# Substitutions in a minibinder against a mouse LCCL domain

The starting design is a 66-residue helical minibinder that rests two helices against a mostly loop-built surface of its target, the LCCL domain of mouse cysteine-rich secretory protein LCCL domain-containing 2.

Target: MTQVVHCDTKMKDSCKGSTCNRYQCPAGCLSNKAKVFGSLFYESSSSICRAAIHYGVIDDRGGLVDVTRNGMVPFFVKSQKNGMESLSKYKPSSSF

Starting binder: QMTLDEMALEIQYRLHKLIKRSGDPARRGRLYRYLELMAEAHKRNDEERLRRYYEEARRAIREAEQ

The two are predicted to dock like this:
Amino acid sequence: MTQVVHCDTKMKDSCKGSTCNRYQCPAGCLSNKAKVFGSLFYESSSSICRAAIHYGVIDDRGGLVDVTRNGMVPFFVKSQKNGMESLSKYKPSSSF
Amino acid sequence: QMTLDEMALEIQYRLHKLIKRSGDPARRGRLYRYLELMAEAHKRNDEERLRRYYEEARRAIREAEQ
Repeated sequence: MTQVVHCDTKMKDSCKGSTCNRYQCPAGCLSNKAKVFGSLFYESSSSICRAAIHYGVIDDRGGLVDVTRNGMVPFFVKSQKNGMESLSKYKPSSSF
Repeated sequence: QMTLDEMALEIQYRLHKLIKRSGDPARRGRLYRYLELMAEAHKRNDEERLRRYYEEARRAIREAEQ
């Protein structure tokens, strides 16, 4: 099941059922201001689509994103990647 | 030449993969403990501890991959 989302839709707010693993991201999310926490693992309050750009599975043209949920991660490290800066976060949180 | 951020990222990625593949709860707990120690050191910008944990974790990872 694919969910259509916006550039600022957070992972934690996106799932309406138990099988929320595929998302359709719009174009233009690189210029969006929604926050991303982490690198390779992203804290659940991160924008899905902007995290996907940071990771490199899509670019600013948008597209389909398949998500693996990685459970609790004890911290999230910032980085500059694919035209985007992410933020660090140290509170253990669910991740994707 | 590695930054503290880069050290933390490398180890976090590699340890998490090992934890996901481990069938032994005690081993998963010990590996997760390294992640917690790295998190605290990184949060405080404690270069000495972070470098120490980085090297210890790299050794543990190499042993597990053999």

On binder helix 1, D5 forms a salt bridge with target K78, Q12 hydrogen-bonds to the backbone of target F75, and Q12, Y13 and H16 gather around target F41. Helix 2 lies across target P74, F75, V77 and Y90. All structures and binding effects here are computed, and none has been tested experimentally.

## Trial 1: K20Q

Binder K20, on helix 1, only grazes target N70. The predicted effect of K20Q is negligible, so it is not kept. Glutamine hydrogen-bonds to N70, but that bond may merely replace one with water.

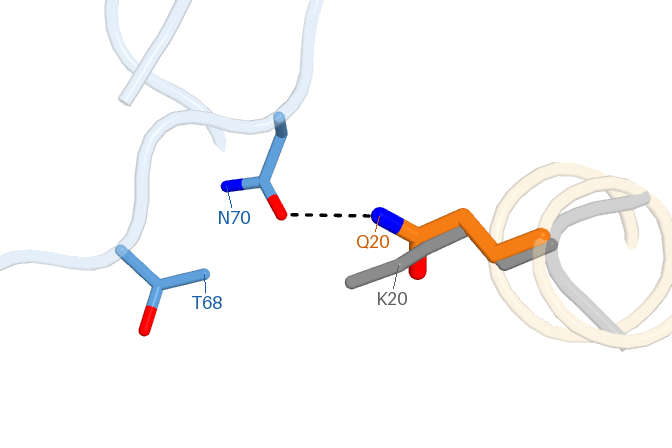
K20Q beside target T68 and N70, with the old side chain gray, the new one orange and target residues blue. Here and below, any dashes link polar atoms that lie close in one sampled model; the text counts only contacts that most of the models share.

## Trial 2: L9Y+H16L+K20N

On helix 1, L9 contacts target S39 and V77, H16 meets target F41 and N70, and K20 skims N70. Carrying these substitutions, the binder is predicted to roughly match the start, which stays.

Y9 additionally reaches target L40 and S79, L16 meets target F41 and V73, and N20 hydrogen-bonds to target N70. Lost packing at binder A8, Q12 and H42 may cancel those gains.

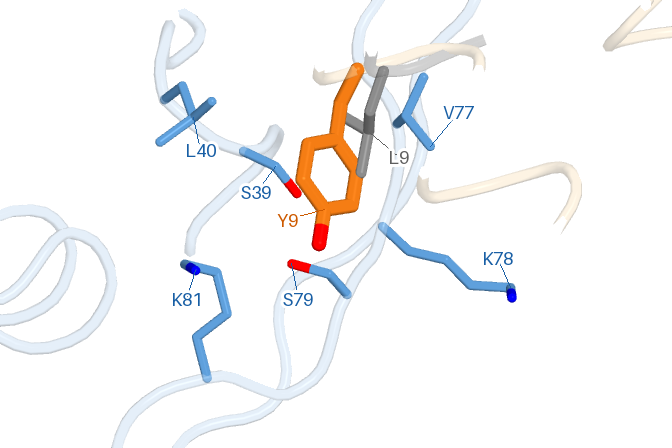
L9Y among target S39, L40, V77 and S79.

## Trial 3: Q12A+Y32K+L35R

Binder Q12 engages target F41 and the F75 backbone, while Y32 and L35 on helix 2 cover target P74. In this variant, the modeled interaction weakens. No reliable pose emerges, but alanine cannot make glutamine's side-chain hydrogen bond, and two charged residues may suit the nonpolar proline poorly.

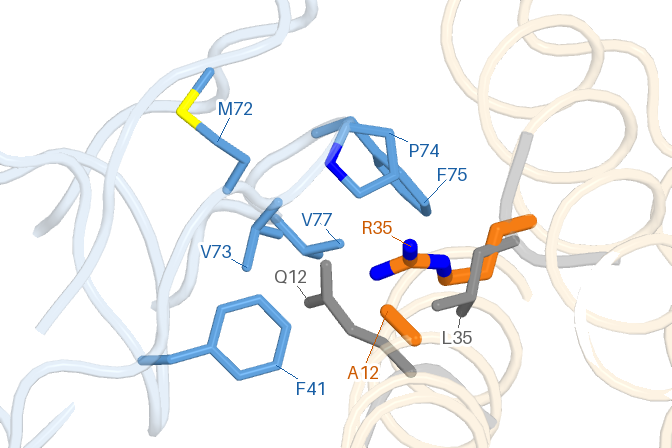
Q12A and L35R near target F41, P74 and F75.

## Trial 4: A8Y+H16L+H42E

Binder A8 touches target F75, H16 meets target F41 and N70, and H42 lies against target V77 and Y90, hydrogen-bonding to the latter. Predicted affinity falls far below that of the start.

The binder's placement is uncertain. Since H16L also appears in the neutral trial 2, crowding at position 8 or a negative charge at 42 are likelier culprits.

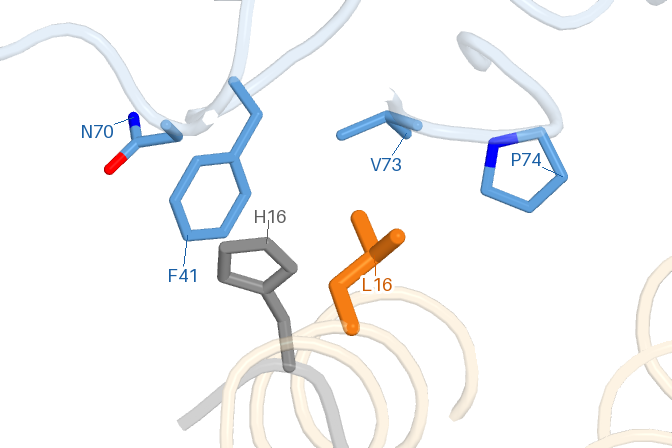
H16L with target F41, N70 and V73.

## Trial 5: Q12A+L18A+L35K

Binder Q12 holds target F41 and F75, L35 rests on target P74, and L18 on helix 1 has no consistent target partner. This form is expected to grip less tightly, and it cannot be placed with confidence. As in trial 3, losing glutamine's hydrogen bond or charging position 35 could be responsible.

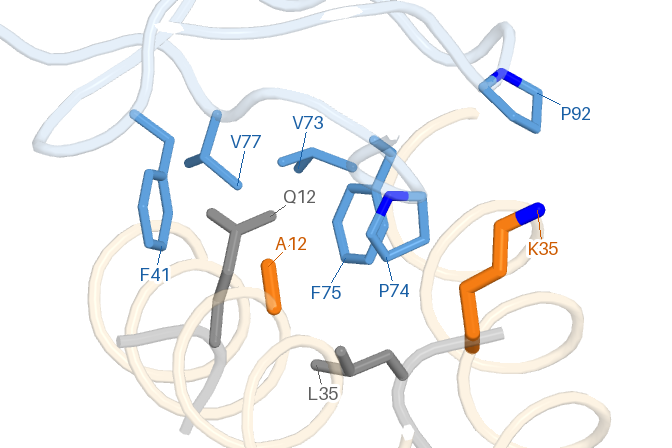
Q12A and L35K near target F41, P74 and F75.

## Trial 6: Q12T+H16I+K43M

Binder Q12 and H16 share target F41, and K43 on helix 2 leans on target Y90. The computed verdict is unfavorable, leaving the start as the best design so far.

I16 contacts target F41 and V73, and M43 retains target Y90, but T12 only brushes target F75 and V77. Threonine is probably too short to reach the backbone as glutamine does.

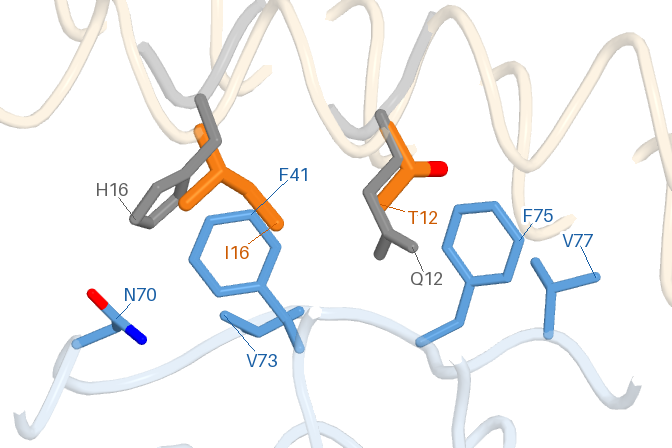
H16I and Q12T with target F41, V73 and F75.

## Trial 7: E36N+A39G+A57G

Binder A39 on helix 2 touches target F75, whereas nearby E36 and helix 3's A57 make no lasting target contact. With these substitutions, the binder outperforms the start in predicted binding and becomes the best design so far.

N36 just reaches target P74, and G39 lightly touches target F75 and Y90, which hardly explains the gain. Removing a charge or a methyl group may let helix 2 settle better, but no substitution is isolated.

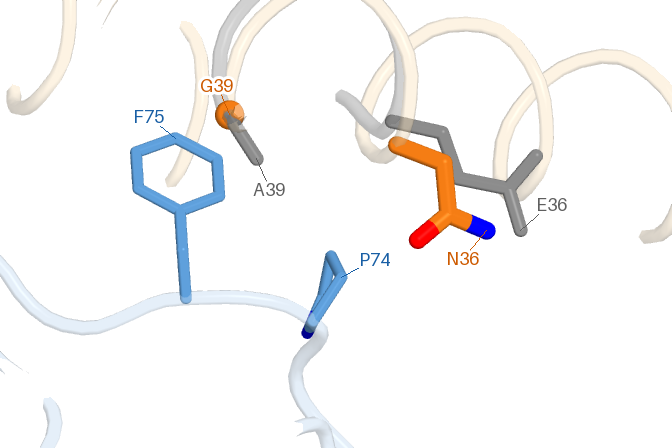
A39G and E36N beside target P74 and F75.

## Trial 8: H16N+G39A+K43R

Binder H16 rests on target F41 and now hydrogen-bonds to the target's N70 backbone, G39 grazes target F75 and Y90, and K43 contacts Y90. The modeled interaction is weaker in this variant.

A39 regains target F75 and R43 keeps target Y90. N16 touches target F41 and V73 but lacks the backbone bond. That loss, or the restored methyl at 39, may be the cost.

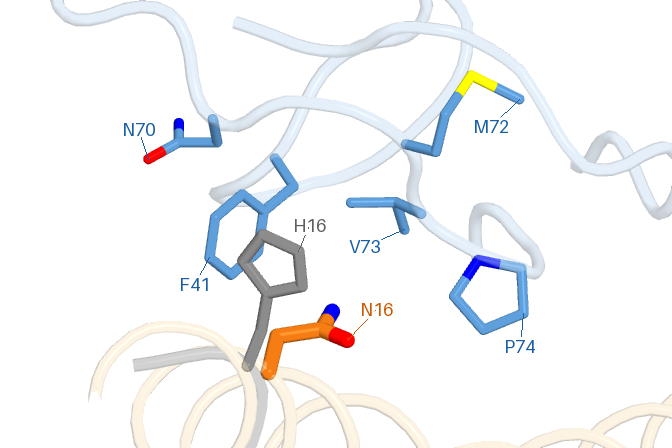
H16N near target F41, N70 and V73.

## Trial 9: H16N+N36Y+K43M

Binder H16 bridges target F41 and N70, N36 skims target P74, and K43 lies along target Y90. Computed affinity drops relative to the best design so far.

Y36 covers target P74 and P92, and M43 stays on target Y90, but N16 keeps only target F41. A second setback involving H16N suggests that asparagine replaces the histidine ring poorly, though neither trial tests it alone.

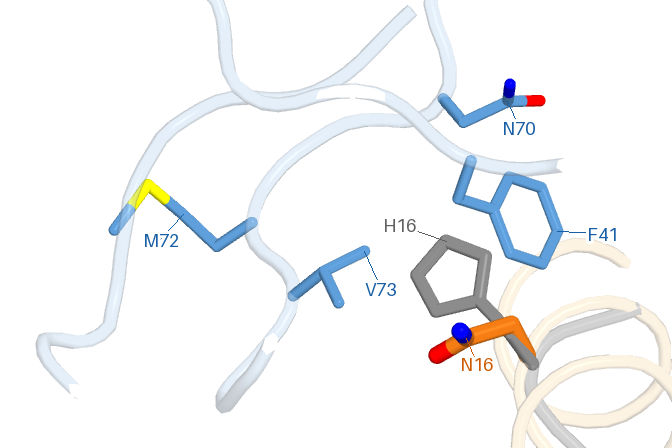
H16N with target F41, N70, M72 and V73.

## Trial 10: L9N+Y32T+H42F

Binder L9 contacts target S39 and V77, Y32 covers target P74, and H42 hydrogen-bonds to target Y90. This form is predicted to hold the target more loosely.

N9 bonds to the target's S39 backbone, and T32 loses contact. F42 nestles against target F75, V77 and Y90 without a hydrogen bond, and binder D5 loses its salt bridge. The added nonpolar contact may not repay those polar losses.

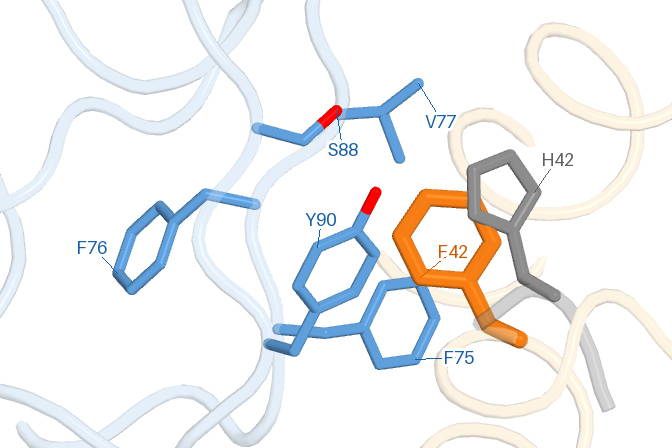
H42F among target F75, V77 and Y90.

## Trial 11: K43R

Binder K43 leans on target Y90. Arginine is computed to make little difference, so lysine stays. R43 keeps that contact, probably because either long side chain can lie against the ring, while binder L35 slips off target P74. This shifts suspicion in trial 8 toward H16N or G39A.

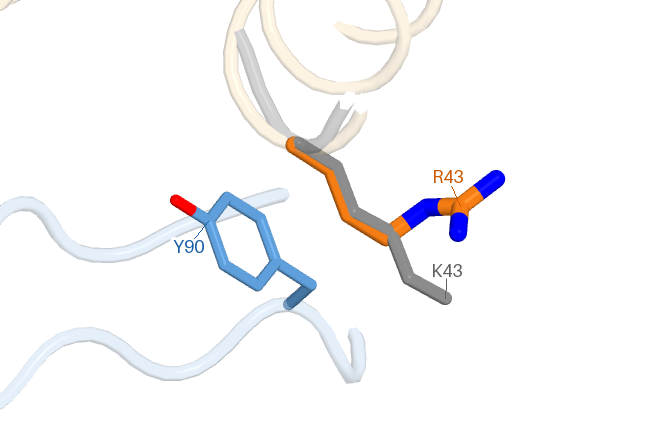
K43R beside target Y90.

## Trial 12: A8Y+Y13H+Y32F

Binder A8 touches target F75, Y13 covers target L40 and F41, and Y32 meets target P74. The resulting binder is predicted to underperform the best design so far.

Without a dependable pose, the cause is unclear. Tyrosine at 8 may again be too bulky, and histidine at 13 may cover the hydrophobic patch less well.

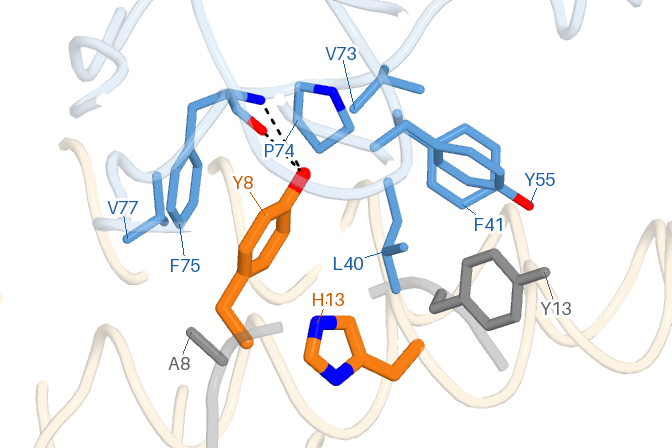
A8Y and Y13H near target L40, F41 and F75.

## Trial 13: D5F+A8M+N36V

Binder D5 pairs with target K78, A8 contacts target F75, and N36 brushes target P74. Here the computed interaction weakens.

F5 spreads over target V77, K78 and S79, M8 reaches target F75 and V77, and V36 remains marginal. Phenylalanine cannot form the salt bridge, and binder L9, Q12 and L35 each lose packing, suggesting that the added bulk displaces existing contacts.

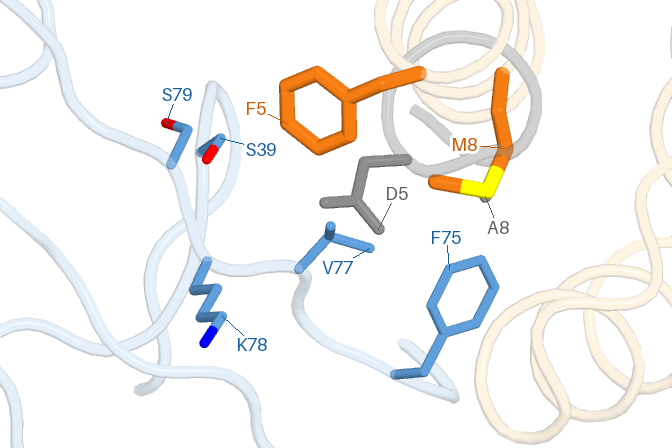
D5F and A8M with target F75, V77, K78 and S79.

## Trial 14: L9I+Y32K+H42N

Binder L9 sits on target S39 and V77, Y32 on target P74, and H42 on target V77 and Y90. Predicted affinity rises slightly, and all three substitutions are carried forward.

I9 adds target L40, K32 leaves the interface, and binder M38 picks up target F75 as A8 and L35 lose packing. Unlike F42 in trial 10, N42 preserves the hydrogen bond to target Y90, which may help.

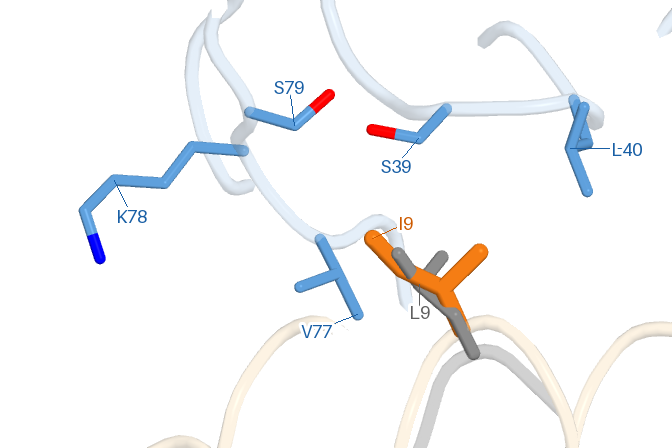
L9I among target S39, L40 and V77.

## Trial 15: I9L

Binder I9 contacts target S39, L40 and V77. The leucine form is expected to grip about as tightly, so isoleucine remains. L9 touches the same residues, although binder M38 loses target F75. The small gain in trial 14 therefore probably owes more to Y32K, H42N or both.

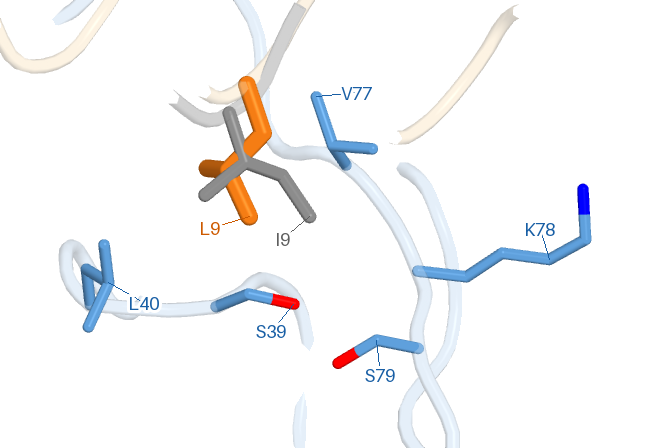
I9L among target S39, L40 and V77.

## Trial 16: Y34Q

Binder Y34, on helix 2, has no persistent contact with the target. The substitution is predicted to be beneficial and is kept.

Q34 also stays out of the interface, but neighboring L35 regains target P74. The benefit is presumably indirect, perhaps through a shift in how helix 2 sits.

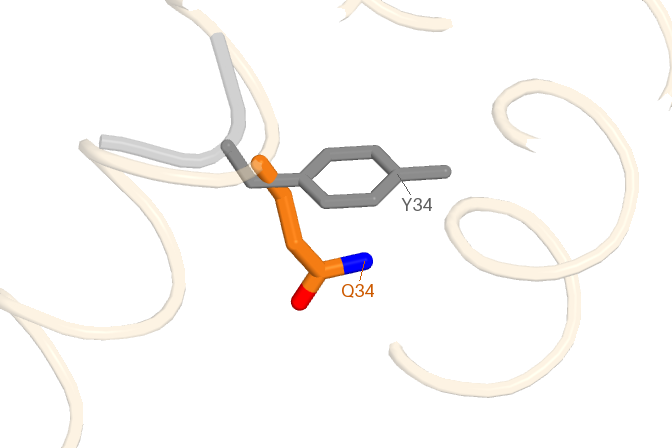
Y34Q, with no target residue close enough to be drawn.

## The final design and what this target wants

The overall best design carries L9I+Y32K+Y34Q+E36N+A39G+H42N+A57G. It is predicted to bind far better than the start, with moderate confidence in the modeled interface.

Final binder: QMTLDEMAIEIQYRLHKLIKRSGDPARRGRLKRQLNLMGEANKRNDEERLRRYYEEGRRAIREAEQ

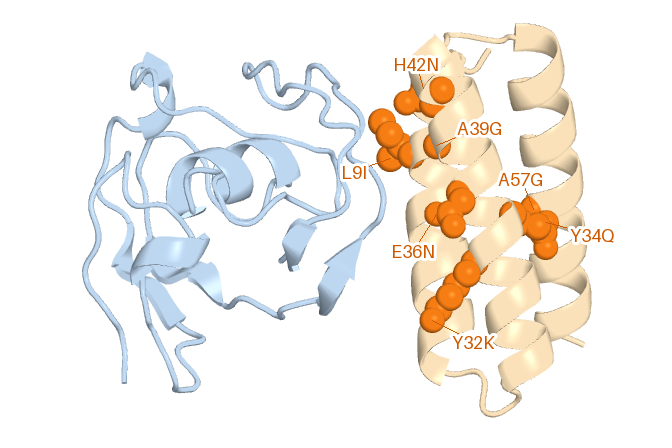
The final complex, with the target pale blue, the binder pale orange and side chains that differ from the start as orange spheres.

On binder helix 1, the predictions favor aspartate at 5 for target K78, isoleucine or leucine at 9 for target S39, L40 and V77, and glutamine at 12 for the target's F75 backbone. Binder Y13 and H16 cover target F41, with histidine also bonding to the target's N70 backbone, although leucine at 16 is tolerated in one combination.

On helix 2, they favor nonpolar L35 and M38 over the target's P74 and F75 patch. Target Y90 suits a neutral hydrogen-bonding residue at 42 and lysine or arginine at 43. Positions with little direct contact matter too: glutamine at 34 helps on its own, while N36, G39 and G57 are supported only as a group.

The predictions discourage shortening Q12, enlarging A8, charging position 35, placing asparagine at 16, or giving up the polar bonds to target K78 and Y90. Each warning comes from combined substitutions, so the individual costs remain inferences.